Designing a Minibinder for the Regulatory Protein MarR

The target was the regulatory protein MarR from Bacteroidaceae.

Target sequence: MEKESAAFRELMLQLFRTRMTFRRAVQRALKKTEAGITFEMLQVLRCLWEEQGISQQVLAERIAKGKAALSNLIMNLEKKNYVYRLENPSDRRNKQVFLSEEGSLFYKRISIALDAIYESAGVAIGLEKVKSMSADLKLTGDVLEKV

Starting binder sequence: GESFYDKIDVPKTDALVASVAGSEAGLSAAHEAIEARARELNKDGDPYDLEEFLFFLDLLIQQAKEELRARQQ

Modelled complex:
């Protein structure tokens, strides 16, 4: 077995584990809001915060979800008055999705809690080590693009 | 509803694989059992989540088998 392959595989395993640990940390913050918002619902809100009025198809692609899963997320967020949909005049099947005022206020609130998580982790690890890891991950991604 | 990753516990998956890491047959049996459970938990869920988890599981089992073979040399 090549040592390079085993080491790189371990890196990929650790990246997955880290992503799941991050997911759980965000879920704990969401639970404290008592808003009934899941991690996946938050991903929808974040995408809309970054760009309002995007189509459901684009939104599904950005959060890597299937059409049925996204439809359920939007429906649940509509029931909470956090998002609303408008028909696309060109394609009624591919509605545009918007944050409501309530959804925008919620996203601002949760963003403060998320920033606290990021700051706590950054202090515990150390700013220069975080920056170094980010650069190493960028290099890793660039290498993977060429293979 | 509850998402796929609300039902799948990655630390418990790691612990299960570690508990059978001394046997290639045990690792293969764990691989099959974990995959079958994940597919059942995600039968009405998002296929992207299942594909991502199954890829992780493949890597985890592959690494455990290679480590076992190295110890037996």
């Amino acid at each position: 077995m090549e040592k390079e392959s085993a080491a790189f595989r371990e890196l990929m395993l650790q990246l997955f584990r880290t992503r799941m640990t991050f997911r759980r940390a965000v879920q704990r913050a969401l639970k404290k809001t008592e808003a009934g918002i899941t991690f996946e619902m938050l991903q929808v809100l974040r995408c809309l915060w970054e760009e309002q009025g995007i189509s459901q198809q684009v939104l599904a692609e950005r959060i890597a979800k299937g059409k049925a899963a996204l439809s359920n997320l939007i429906m649940n967020l509509e029931k909470k008055n956090y998002v609303y949909r408008l028909e696309n005049p060109s394609d009624r099947r591919n509605k545009q999705v918007f944050l409501s005022e309530e959804g925008s206020l919620f996203y601002k609130r949760i963003s403060i809690a998320l920033d606290a998580i990021y700051e706590s982790a950054g202090v515990a690890i150390g700013l220069e080590k975080v920056k170094s890891m980010s650069a190493d991950l960028k290099l890793t991604g660039d290498v993977l693009e060429k293979v | 509803g509850e998402s796929f990753y609300d039902k799948i516990d990655v630390p418990k998956t790691d612990a299960l694989v570690a508990s059978v890491a001394g046997s290639e047959a045990g690792l293969s049996a764990a691989h099959e059992a974990i995959e079958a459970r994940a597919r059942e938990l995600n039968k009405d869920g998002d296929p992207y989540d299942l594909e991502e988890f199954l890829f992780f599981l493949d890597l985890l089992i592959q690494q455990a088998k290679e480590e076992l073979r190295a110890r037996q040399q």

All structures and changes in binding described here were computed from predicted interfaces, and none was measured.

Mutant 1. Y48F and F56Y, both in helix 3 of the binder, together lowered predicted affinity relative to the starting design, which remained the parent. Y48 had packed against target A64 and K65, whereas F48, lacking the hydroxyl, only grazed A64. Y56 kept the contacts with target L13 and F16 and added packing and a hydrogen bond with R17. The loss at position 48 may have outweighed that gain, but the two effects could not be separated.

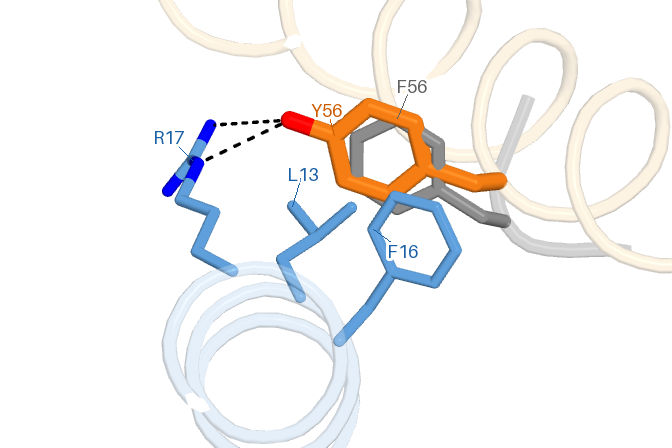
F56Y beside target L13, F16 and R17, with the old side chain in gray, the new one in orange and target residues in blue. The close-ups each come from a single predicted structure, whose polar contacts are dashed; the text counts only contacts that most of the models share.

Mutant 2. With L59Q in helix 3, the modelled interface improved, and this mutant became the parent. Leucine had packed against target R9 and L13. Glutamine gave up L13 but stayed against R9 and hydrogen-bonded to it, suggesting that an amide suited this charged neighbor better than a hydrocarbon did. Elsewhere, binder D14 and F56 gained packing against target R17, and binder Y48 against target G66.

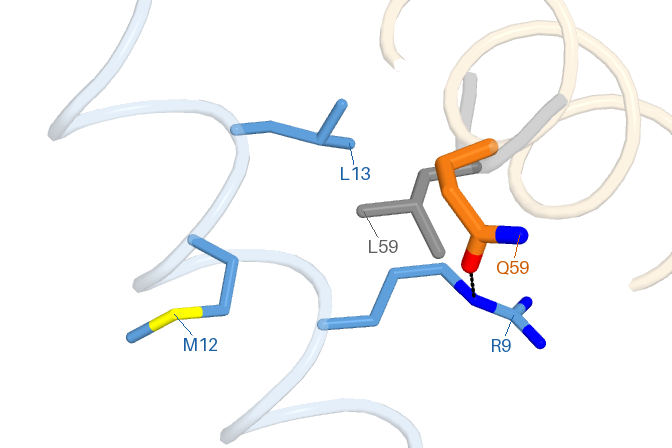
L59Q with target R9, M12 and L13.

Mutant 3. Predicted affinity was much lower for Y5H with E66K, and neither was kept. In the binder's N-terminal loop, Y5 had rested on target F16, M20 and R23; the smaller histidine no longer reached F16. In helix 3, lysine replaced the salt bridge between E66 and target R9 with a pairing of like charges. Binder D6 also lost its salt bridge to target R23, and binder Q63 its packing on target L13. Either mutation could have been costly.

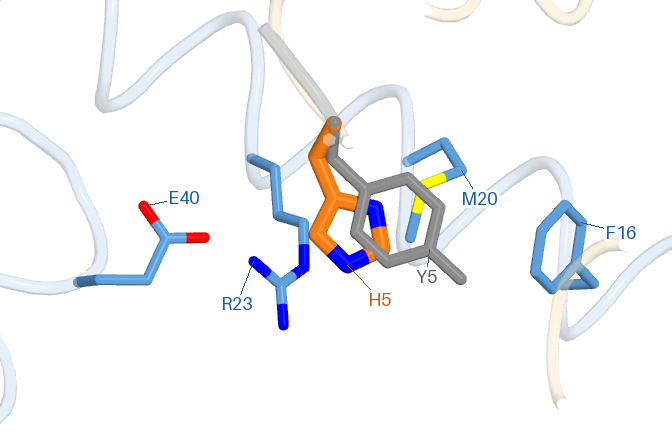
Y5H with target F16, M20, R23 and E40.

Mutant 4. Q63M, in helix 3, made the modelled interface deteriorate and was discarded. Glutamine had packed against target L13 and hydrogen-bonded to E10. Methionine touched more of the target, lying against R9, E10 and L13, but could not supply that bond. The specific polar interaction was apparently worth more than the broader packing.

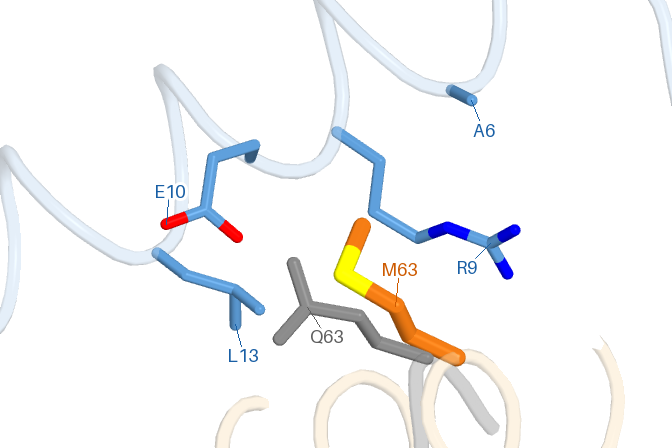
Q63M with target A6, R9, E10 and L13.

Mutant 5. Y48K gave higher predicted affinity and was carried forward. Lysine packed against K65 and G66 in a target loop, just as tyrosine had, so the contacts did not explain the gain. A positive charge near target K65 might have seemed unfavorable, but it may have been offset by the binder's nearby D46 and D49.

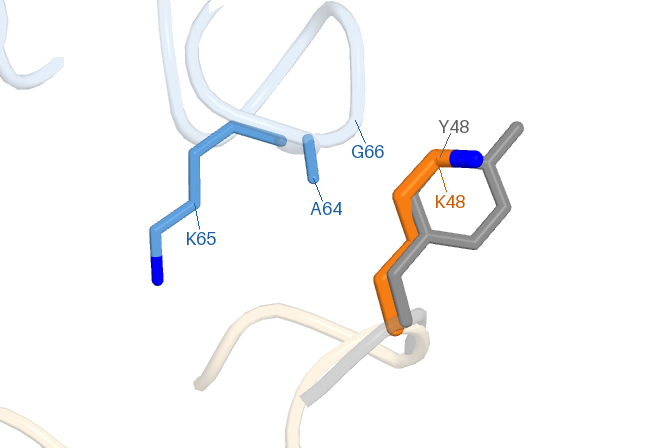
Y48K with target A64, K65 and G66.

Mutant 6. The modelled interface deteriorated sharply when K48L was combined with L60F, so the parent stood. L48 retained contact with target K65 but lost G66. Farther along helix 3, L60 had packed against target L13, whereas the bulkier phenylalanine only brushed L13 and R17. The neighboring binder Q59 lost its hydrogen bond to target R9. A poorly fitting ring could have disturbed this stretch, although L60F was not tested alone.

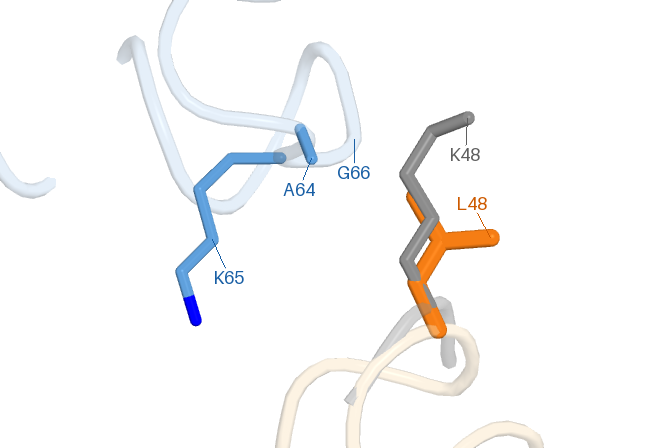
K48L with target A64, K65 and G66.

Mutant 7. S3E and Y5F, both in the N-terminal loop, raised predicted affinity and together formed the new parent. F5 preserved the packing against target F16, M20 and R23. E3 lost the hydrogen bonds that serine had made to target R23 and E40, and lay against E40 despite their like charges. These local contacts offered no clear reason for the gain, though elsewhere binder D46 recovered a salt bridge to target K65.

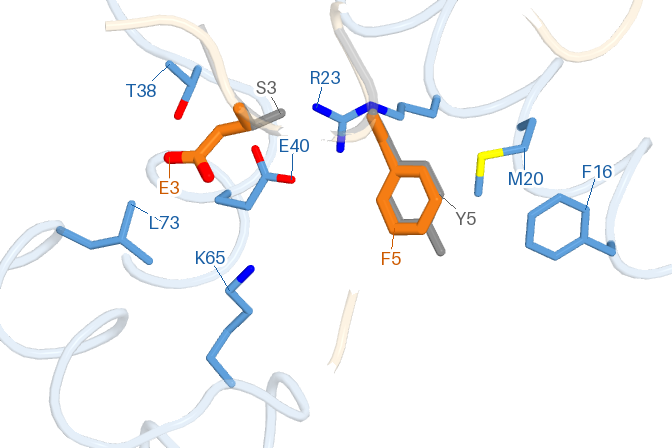
Y5F and S3E with target F16, M20, R23, T38, E40, K65 and L73.

Mutant 8. K48R left predicted affinity essentially unchanged, and lysine was retained. In place of lysine's packing against target K65 and G66, arginine packed against A64 and hydrogen-bonded to the backbone of K65. Meanwhile, binder D46 lost its salt bridge to target K65. The gains and losses seemed to cancel, leaving either long, basic side chain acceptable here.

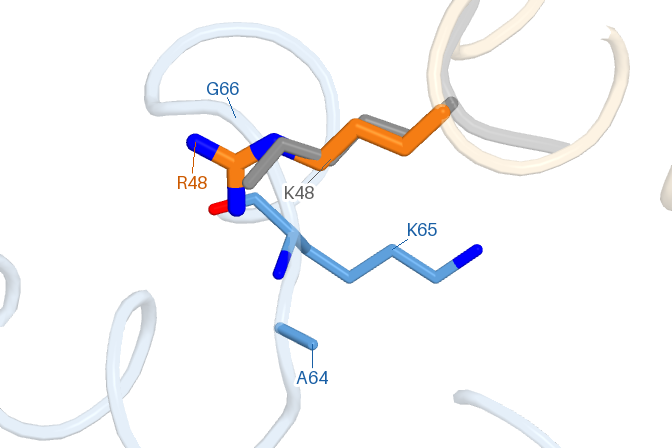
K48R with target A64, K65 and G66.

Mutant 9. A large drop in predicted affinity followed V10K, in helix 1, and the mutation was rejected. Valine had sat against the hydrophobic target pair F16 and M20. Lysine kept F16, lost M20 and brought its positive charge close to target R17. Packing also disappeared between binder F5 and target F16, binder D14 and target R17, and binder K48 and target K65. Charge repulsion and disruption of a nonpolar patch probably both contributed.

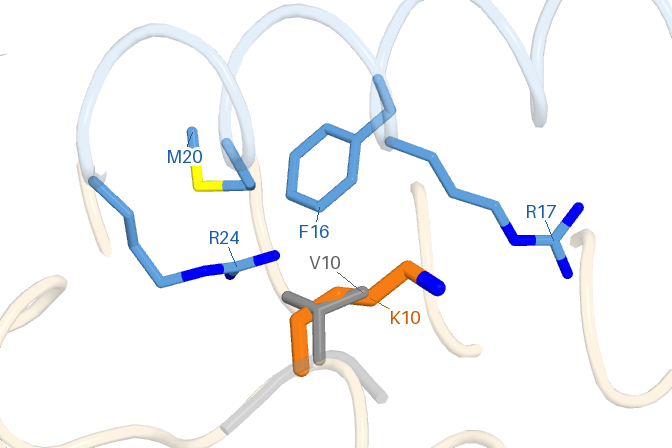
V10K with target F16, R17, M20 and R24.

Mutant 10. For F5Q with D49Y, the modelled interface deteriorated greatly, and the parent was kept. The mutant could not be placed reliably on the target, so its new contacts were unknown. In the parent, F5 had covered target F16, M20 and R23, while D49 in helix 3 had formed a salt bridge with target K65, despite lying near target E40. Removing both an aromatic ring and a charge pair plausibly weakened two parts of the interface at once.

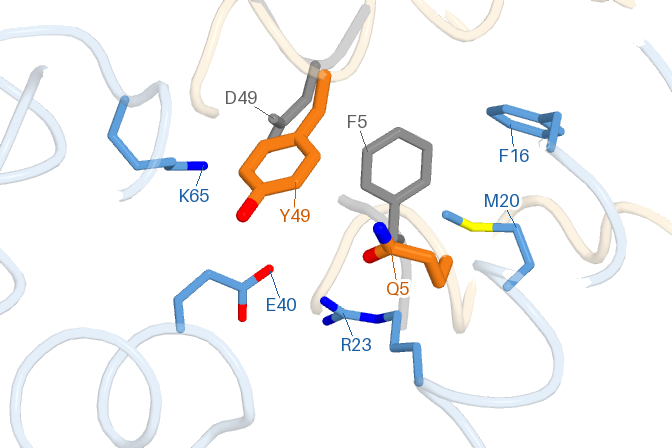
F5Q and D49Y, laid onto the parent's pose, with target F16, M20, R23, E40 and K65.

Mutant 11. Predicted affinity was lower with K48D and D49A, which were not carried forward. Neither new residue made lasting contact with the target, so the packing of K48 against target K65 and G66 and the salt bridge from D49 to K65 were both gone. Binder D46 also lost its packing against target K65 and A69 and its hydrogen bond to the G66 backbone. Moving the acid one position along evidently did not preserve the hold on this target loop.

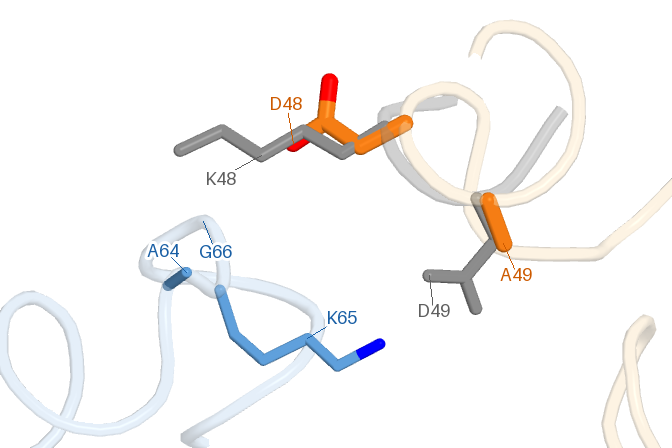
K48D and D49A with target A64, K65 and G66.

Mutant 12. D46Y, in the loop before helix 3, caused the modelled interface to deteriorate severely and was discarded. Tyrosine still packed against target K65 and A69, but it lost both the salt bridge to K65 and the hydrogen bond to the G66 backbone. Binder K48 also lost its packing against those two loop residues. The small carboxylate appeared to anchor this region in a way that a large, neutral ring could not.

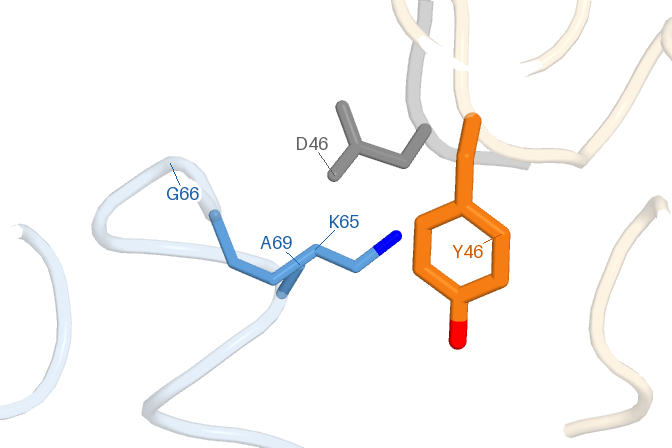
D46Y with target K65, G66 and A69.

Mutant 13. Restoring tyrosine with F5Y made little difference to predicted affinity, and the parent kept F5. Both rings packed against target F16, M20 and R23, and Y5 added a backbone hydrogen bond with R23 to no evident benefit. Because this mutant retained E3, the result suggested that the gain in mutant 7 had come mainly from S3E, although the contacts did not show why.

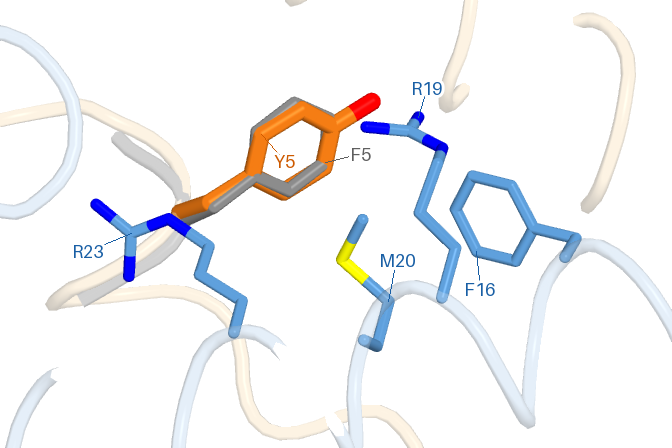
F5Y with target F16, R19, M20 and R23.

Mutant 14. Q63V and E66P, toward the end of helix 3, lowered predicted affinity, and both were dropped. Valine packed against target R9 and L13 but, like methionine earlier, lacked the hydrogen bond to E10. Proline gave up the salt bridge to target R9, made no persistent contact and may also have distorted the helix. New packing between binder Q59 and target L13 did not make up the difference.

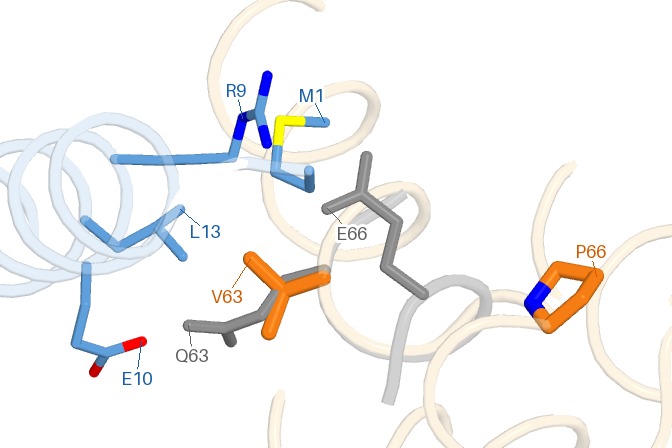
Q63V and E66P with target M1, R9, E10 and L13.

Mutant 15. The modelled interface was about as good with Q62R as without it, so the parent was unchanged. Glutamine and arginine at this helix 3 position each made only glancing contact with target R9. The added positive charge was probably too peripheral to carry much penalty.

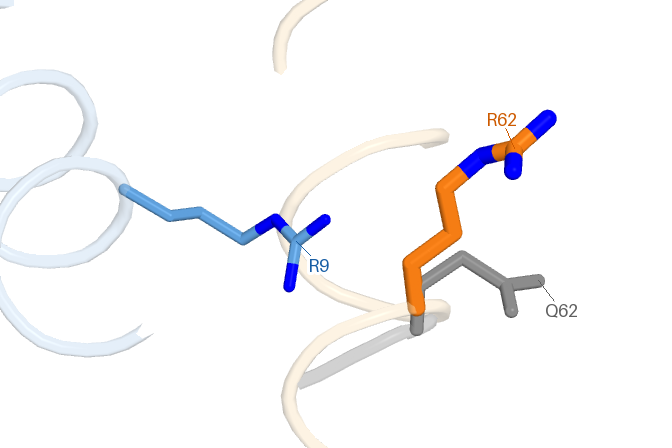
Q62R with target R9.

Mutant 16. F5W had no appreciable effect on predicted affinity and was not adopted. Tryptophan packed against the same target residues, F16, M20 and R23, while binder F56 lost its packing against target R17. The site thus accepted phenylalanine, tyrosine or tryptophan, with no apparent reward for the largest ring.

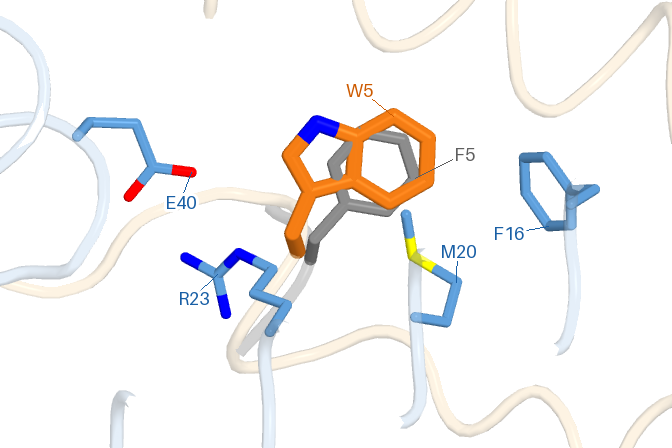
F5W with target F16, M20, R23 and E40.

Mutant 17. With S28D, in helix 2, predicted affinity held roughly level, and serine was kept. Neither side chain made sustained contact with the target, which probably explained why the added charge mattered so little.

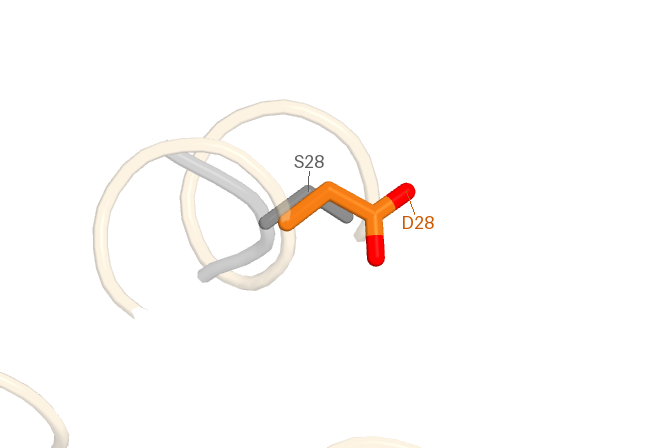
S28D, with no target residue near enough to be drawn.

The best design was mutant 7, which carried S3E, Y5F, Y48K and L59Q. Its interface was modelled with confidence, and its predicted affinity was much higher than that of the starting design.

Final binder sequence: GEEFFDKIDVPKTDALVASVAGSEAGLSAAHEAIEARARELNKDGDPKDLEEFLFFLDQLIQQAKEELRARQQ

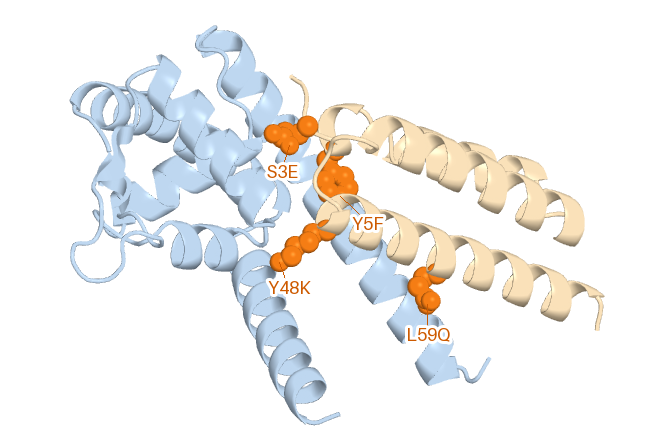
The final complex, with the target in pale blue, the binder in pale orange and side chains that differ from the start as orange spheres.

Against this target, the predictions favored nonpolar cover for the helical face bearing L13, F16 and M20. The binder supplied it with a large aromatic residue at position 5, a compact hydrophobic one at position 10, and F56 and L60. Around that patch, binder D6, D14, E52 and E66 formed salt bridges with target R23, R17, R19 and R9, respectively, although none of these was tested by a single mutation. Glutamine was favored at positions 59 and 63, where it hydrogen-bonded to target R9 and E10.

At the target's K65 and G66 loop, the predictions favored aspartate at binder position 46, accompanied by D49 and by lysine or arginine at position 48. Glutamate appeared preferable to serine at position 3, for unclear reasons, and positions 28 and 62 tolerated the changes tried.

The clearest things to avoid, according to the predictions, were a positive charge at position 10, a bulky neutral ring at position 46 and a nonpolar replacement for Q63. Paired mutations also cautioned, less conclusively, against smaller polar residues at position 5, phenylalanine at position 60 and loss of the acids at positions 49 and 66.